# Side-chain swaps in a nanobody against Killer protein

The target is Killer protein from Enterobacteriaceae.

Target sequence: MIMNFRHKGLRDLFLLGKTSGVIPTQVKRLRHRLAVIDAACCLADIDMPGYRLHPLSGDRDGIWAISVSGNWRITFEFVNGDAYILDYEDYH

Starting nanobody, numbered sequentially rather than by an antibody scheme: QLQLVESGGGLVQAGGSMRLSCAASGTIIGYVMGWHRQAPGKQRELVAKIGRVNTKYDDSVKGRFTISRDNTKNTVYLQMNSLKVEDTAVYYCAAQEPSYNPPRYWGQGTQVTVSS

Folding the sequences together gives this model.
């Protein structure tokens, strides 16, 4: 279950359906990915085709990432079936 | 600040049913709402929680307890069926904002006692 967010636009999309805080062409992908994360009981439930679920390393150890589109990804911590500190970022 | 008030607790025979209510002082939209319980000599434990659409239950109550929410009444419910003596505890309503480093709000609790 999703417990909290770092990214306000992602939070507003999930809780209120507001799209103004995210990239418009990614809205459908974001909604689907958020639904999968919210329903997940374990990390394997998030390991969907095209998500490229992977852990981050170094100073971001303990953080997981999934791809949305292009360089955009959702990052989160995952503990005991709950997802924390969801963020939405463009990596390079 | 969100205030939570539980009601509906009391004495019930084993195998019986009871419904707890939690009235919030404001909107519960966006909150993860939950029920916790604390039996004598034990730590407070999660019983059930409900987010926007999904629910989670402790394994000991699955199939017997149902959490629900009415956002228009700012109220959360716990329907407890097939009650066991082991369900005897003080039951607390909880609310958590989906913000970074969120405060958690607690009710004062309601006693549930299941007699054999």
């Amino acid at each position: 279950m999703i417990m909290n967010f770092r990214h306000k636009g992602l939070r507003d999309l999930f809780l209120l359906g507001k799209t103004s805080g995210v990239i418009p062409t990614q809205v459908k992908r974001l909604r689907h990915r958020l639904a999968v994360i919210d329903a997940a009981c374990c990390l394997a439930d998030i390991d969907m085709p095209g998500y490229r679920l992977h852990p981050l390393s170094g100073d971001r150890d303990g953080i997981w990432a999934i791809s949305v589109s292009g360089n955009w990804r959702i990052t989160f911590e995952f503990v005991n079936g709950d997802a924390y500190i969801l963020d939405y970022e463009d990596y390079h | 600040q969100l205030q939570l008030v539980e009601s509906g607790g009391g004495l019930v025979q084993a195998g019986g049913s009871m419904r707890l209510s939690c009235a919030a002082s404001g909107t519960i939209i966006g909150y993860v709402m939950g029920w916790h319980r604390q039996a004598p000599g034990k730590q407070r434990e999660l019983v059930a929680k409900i987010g926007r659409v999904n629910t989670k239950y402790d394994d000991s109550v699955k199939g017997r307890f149902t959490i629900s929410r009415d956002n228009t009444k700012n109220t959360v419910y716990l329907q407890m069926n097939s009650l066991k003596v082991e369900d005897t505890a003080v039951y607390y309503c909880a609310a958590q904002e989906p913000s970074y480093n969120p405060p958690r709000y607690w009710g004062q609790g309601t006693q549930v006692t299941v007699s054999s």

All structures and outcomes described here are a structural model's predictions, plausible but not checked by experiment.

## Q96→M

Q96, in the nanobody's CDR3, only grazes target M3. Methionine is predicted to be tolerated, with no gain, so the parent sequence stands. The new side chain rests against M3, but binder P98 loses its packing on target L15, and both P98 and binder Y100 lose backbone hydrogen bonds to target F5. These changes may cancel out.

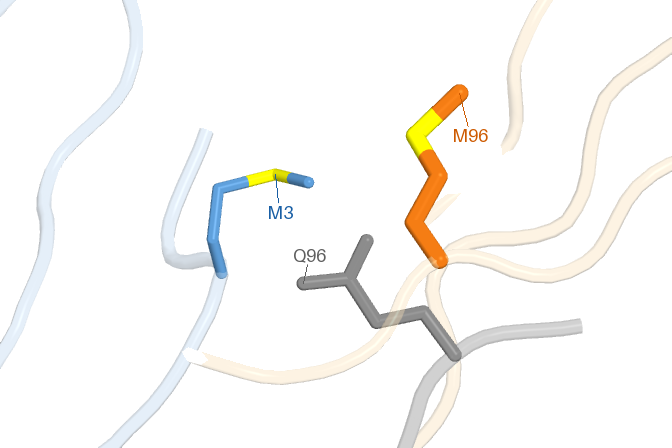
Q96→M beside target M3, with the old side chain gray, the new one orange and target residues blue. Here and below, any dashes link polar atoms that lie close in one sampled model; the text goes by what most predictions agree on, which may be fewer bonds.

## G30→L

G30 in CDR1 makes only faint contact with target L15. Predicted affinity is higher with leucine, and this design becomes the parent sequence. L30 lies against target L15 and L16, and covering this hydrophobic helical surface probably explains the gain. Elsewhere, binder R52 trades packing on target F14 for a hydrogen bond to the L15 backbone, and binder P98 loses its bond to target F5.

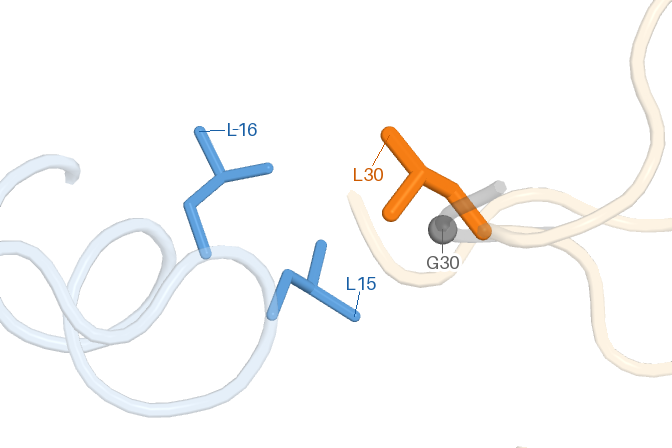
G30→L with target L15 and L16.

## P98→M

P98 in CDR3 leans on target L15. The swap is predicted to be strongly advantageous and is carried forward. M98 spans target M3 and L15 and restores the backbone hydrogen bond to target F5. A long, flexible nonpolar chain probably fills this space better than a proline ring. A few other contacts drop away, while binder I29 and R52 settle against target L16 and F14, respectively.

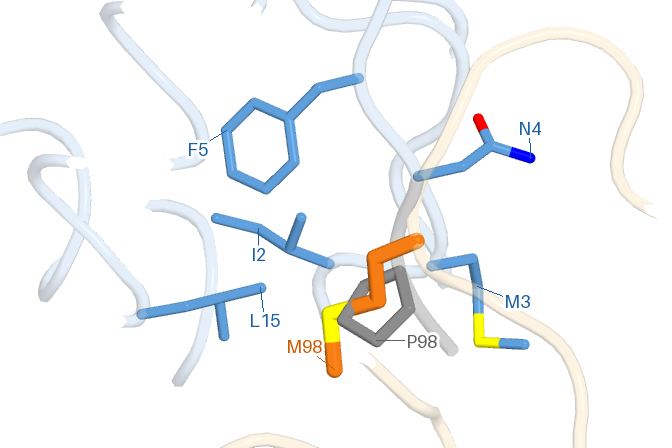
P98→M among target I2, M3, N4, F5 and L15.

## S99→G

S99 in CDR3 brushes target N4, F5 and R11. With glycine, predicted affinity is much lower, so serine stays. The same light contacts persist, and binder M98 even adds target I2, so contacts do not explain the drop. Glycine may loosen the backbone between binder M98 and Y100, which both hydrogen-bond to F5.

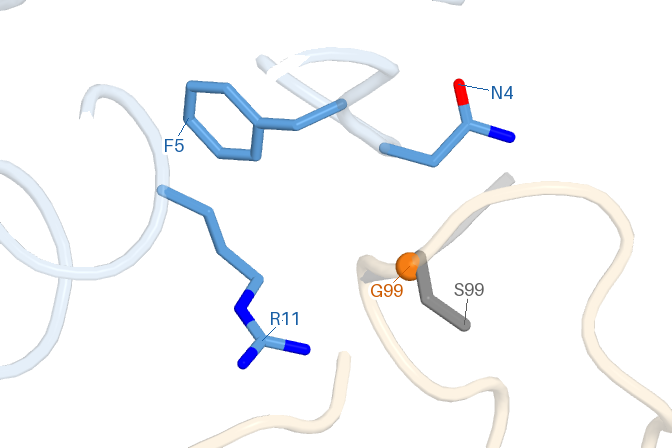
S99→G near target N4, F5 and R11.

## R52→K

R52 in CDR2 lies across target F14 and L15. Lysine leaves predicted affinity about level, and the parent sequence keeps arginine. K52 covers the same pair and adds a hydrogen bond to the F14 backbone. The aliphatic stem common to both side chains may be what matters.

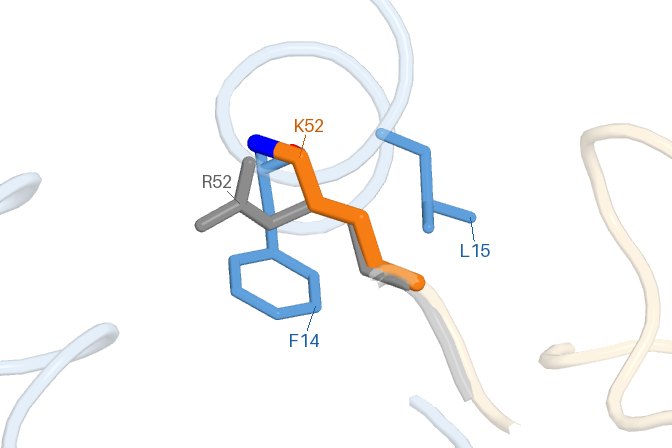
R52→K with target F14 and L15.

## P102→H

P102 in CDR3 just reaches target N4. Histidine is predicted to be severely damaging and is not kept. It finds no stable partner on the target. Binder Y100 and N101 now hydrogen-bond to N4, but Y100 loses its backbone bond to target F5 and its packing on target I85. The bulkier residue seems to act indirectly, by rearranging the loop.

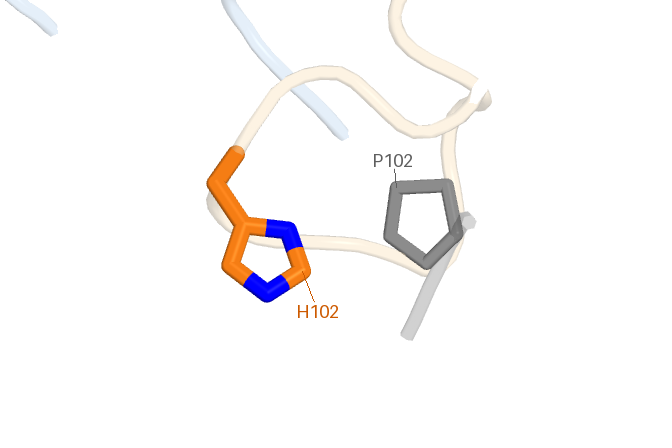
P102→H, with the old binder overlaid on the new pose and no target residue near enough to draw.

## L30→F

Binder L30 covers target L15 and L16. Phenylalanine is predicted to be tolerated without benefit, and leucine remains. The ring holds L16 and exchanges L15 for target R11, while binder I29 comes off L16. The extra bulk appears to move the contact without improving it.

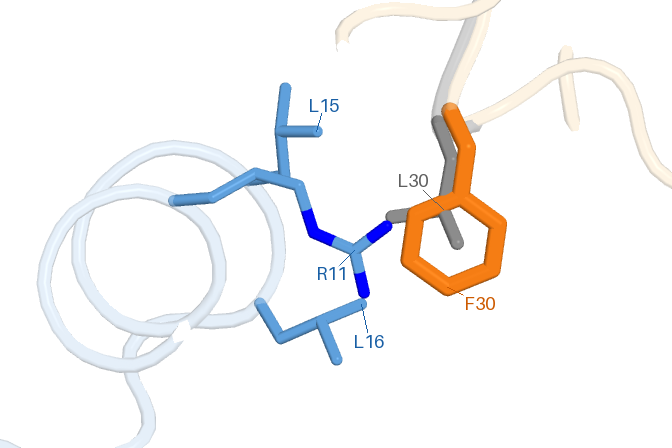
L30→F beside target R11, L15 and L16.

## G51→I

G51 in CDR2 has a glancing contact with target M1. Predicted affinity is far lower with isoleucine, and the design is set aside. The model cannot place this nanobody reliably, so there are no new contacts to interpret. A branched side chain may not fit, or the loop may need a backbone shape that glycine allows.

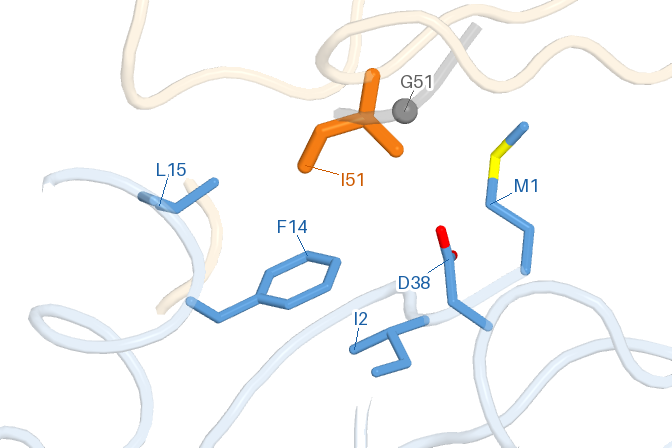
G51→I with target M1, I2, F14, L15 and D38.

## K49→R

K49 in CDR2 rests on target M1 and M3 and forms a salt bridge with target D82. Arginine makes little difference to predicted affinity and is not adopted. It keeps M3 and the salt bridge, though both it and binder K56 stop packing against M1, and K56 loses a hydrogen bond to the target G81 backbone. Preserving the charge pair is probably enough.

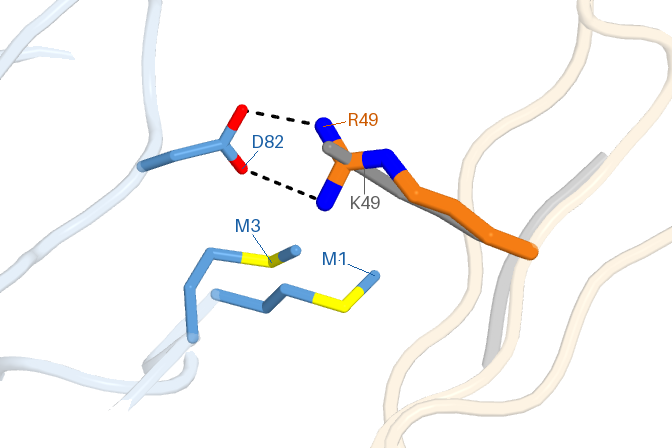
K49→R with target M1, M3 and D82.

## V32→T

V32 in CDR1 sits against target M3. This swap is predicted to be highly damaging, so valine is retained. Threonine still meets M3, but binder M98 loses its backbone bond to target F5 while picking up target I2. Since the two side chains are nearly the same shape, a likely cause is placing a hydroxyl in a nonpolar contact.

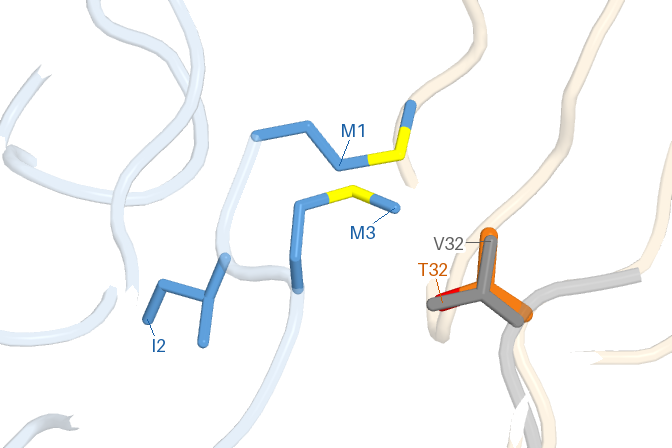
V32→T near target M1, I2 and M3.

## L30→G

Binder L30, which contacts target L15 and L16, returns to glycine, now with M98 in CDR3. Predicted affinity is essentially unchanged, and the parent sequence keeps leucine. G30 only skims target R11 and L15, and binder I29 loses L16. Leucine's earlier advantage thus seems to depend on context, perhaps mattering less once M98 lies against L15.

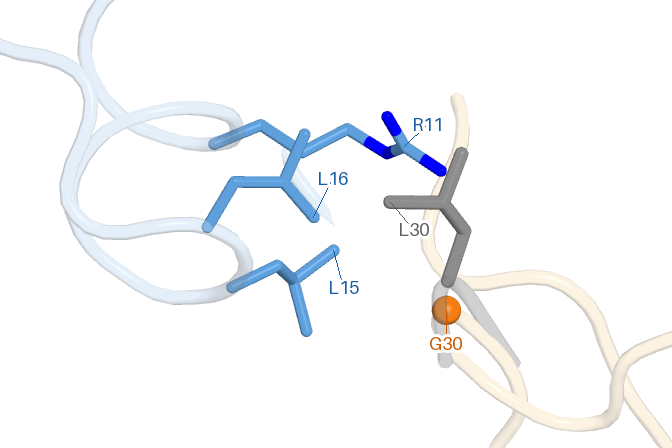
L30→G beside target R11, L15 and L16.

## S99→I

Binder S99 has only light contact with target N4, F5 and R11. Isoleucine is predicted to be tolerated, though no better, and is not carried forward. It packs against R11 to no evident profit. Set beside the glycine design, this suggests that having a side chain here matters more than its polarity.

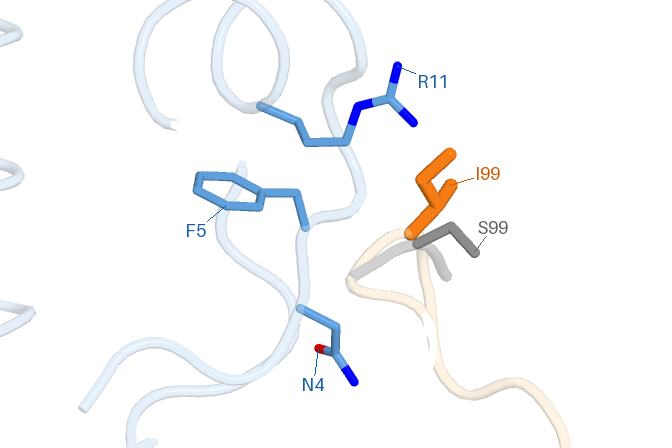
S99→I near target N4, F5 and R11.

## K56→L

K56 in CDR2 lies along target M1, hydrogen-bonds to the target G81 backbone and pairs with target D82. Leucine lowers predicted affinity, so lysine stays. L56 scarcely reaches M1 or D82. Its shorter, uncharged side chain can make neither polar interaction, which probably accounts for the loss.

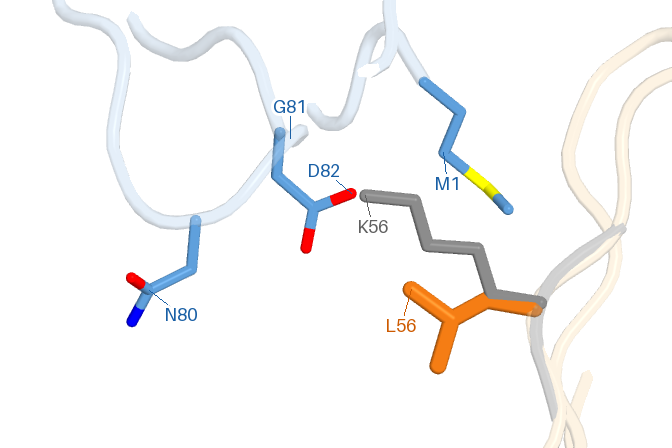
K56→L with target M1, N80, G81 and D82.

## P102→G

Binder P102 makes marginal contact with target N4. Glycine is predicted to be advantageous and joins the parent sequence. G102 has no lasting target contact itself, but binder M98 gains packing on target I2. Removing the ring may let CDR3 settle more closely, whereas histidine's bulk may push it out of position.

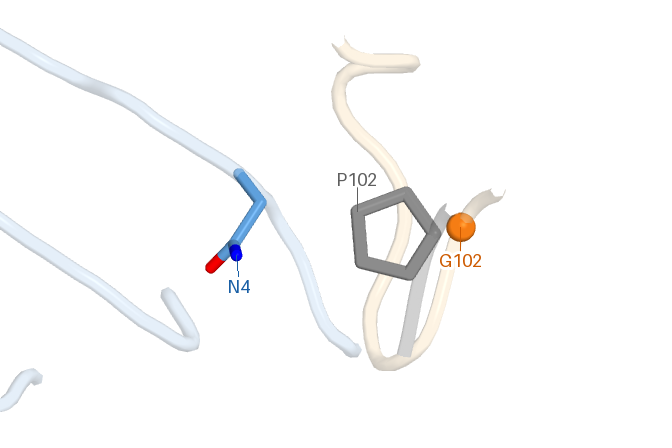
P102→G near target N4.

## S99→Y

In the new parent sequence, S99 still grazes target N4, F5 and R11. Predicted affinity hardly moves with tyrosine, and serine is kept. Y99 brushes those residues plus target R6 and K8, and binder E97 gains a salt bridge to R11. The position appears to accept quite different side chains, provided it has one.

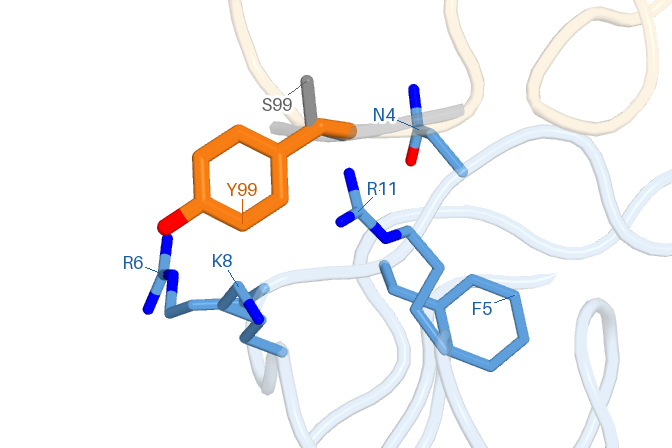
S99→Y among target N4, F5, R6, K8 and R11.

## L30→G in the G102 background

Binder L30 continues to rest on target L15 and L16. The swap to glycine is predicted to be neutral, leaving the parent sequence as it is. G30 barely meets target R11 and L15, and binder I29 loses L16. Binder M98 now reaches target F14, which may compensate.

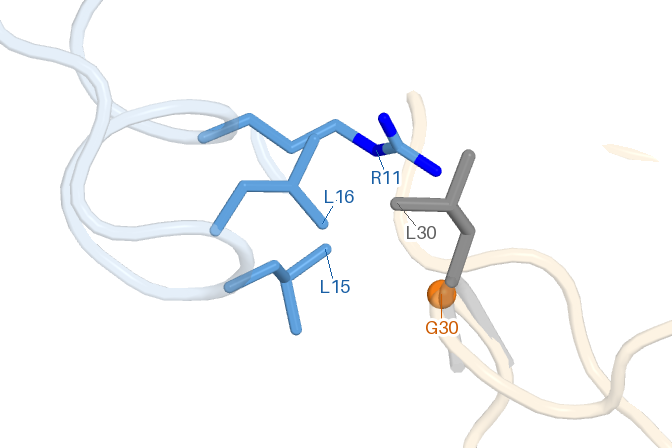
L30→G with target R11, L15 and L16.

## L30→F in the G102 background

Here phenylalanine replaces binder L30 over target L15 and L16. Predicted affinity stays about the same, and leucine is retained. F30 lies on target R11 and L16, while target F14 gains packing from binder M98 and a hydrogen bond to its backbone from binder R52. It is unclear why these added contacts bring no gain.

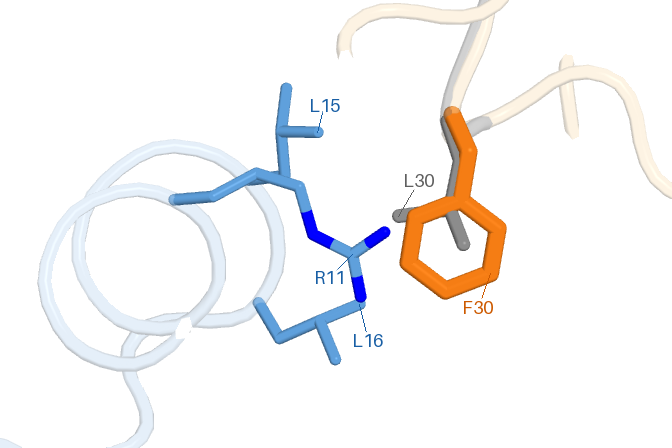
L30→F with target R11, L15 and L16.

## M98→D

Binder M98 packs against target I2, M3 and L15 and shares a backbone hydrogen bond with target F5. Aspartate is predicted to be very damaging, and methionine stays. D98 only grazes target M3 and Y84. Binder N54, K56 and Y100 also lose hydrogen bonds to the target backbone at D38, N80 and F5, respectively. A short, charged side chain probably cannot fill this hydrophobic site and is costly to bury there.

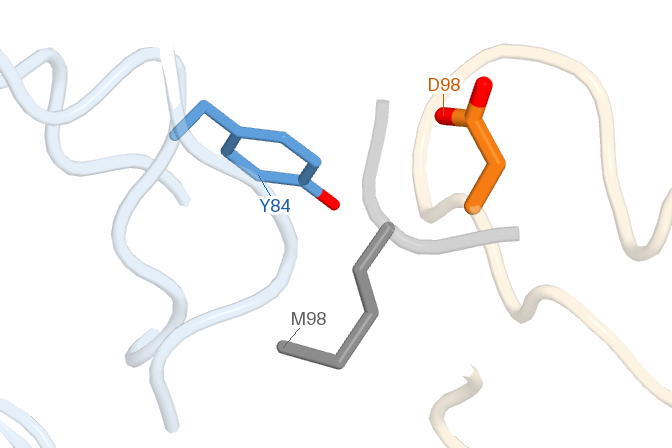
M98→D near target Y84, with the old binder overlaid on the new pose.

## The resulting nanobody

The best design carries G30→L + P98→M + P102→G. Its predicted affinity is much higher than that of the starting nanobody, and its interface is modelled with confidence.

Sequence: QLQLVESGGGLVQAGGSMRLSCAASGTIILYVMGWHRQAPGKQRELVAKIGRVNTKYDDSVKGRFTISRDNTKNTVYLQMNSLKVEDTAVYYCAAQEMSYNGPRYWGQGTQVTVSS

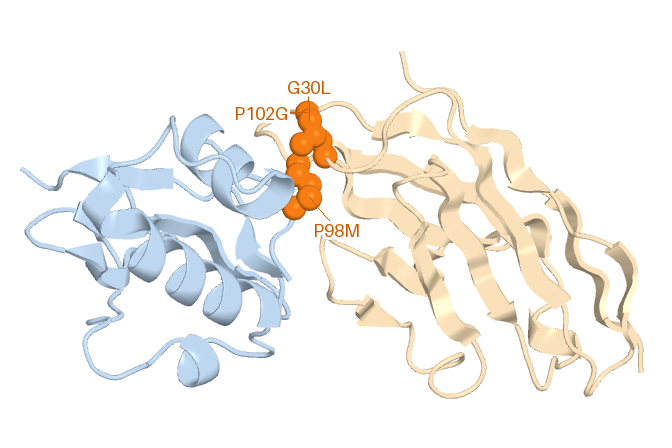
The whole complex, with the target pale blue, the binder pale orange and side chains that differ from the start as orange spheres.

## What this target wants from a binder

The predictions favor a hydrophobic center, with binder M98 across target I2, M3 and L15 and binder V32 against M3. Beside it, binder M98 and Y100 pair with the backbone of target F5, and the tyrosine rests on target R6 and I85. They also favor positive charges facing target D82: lysine or arginine at binder position 49, and lysine at 56. Either basic residue serves at binder position 52, over target F14 and L15. Binder N54 hydrogen-bonds to target D38, though, like Y100, it is never swapped.

Elsewhere on the binder, the predictions favor glycine at 51 and 102 but a side chain at 99, where serine, isoleucine and tyrosine do about equally well. Leucine at 30 helps initially, but glycine and phenylalanine match it once M98 is present. The model argues against a short acid at 98, a hydroxyl at 32, leucine in place of the charge at 56, glycine at 99, and added bulk at 51 or 102.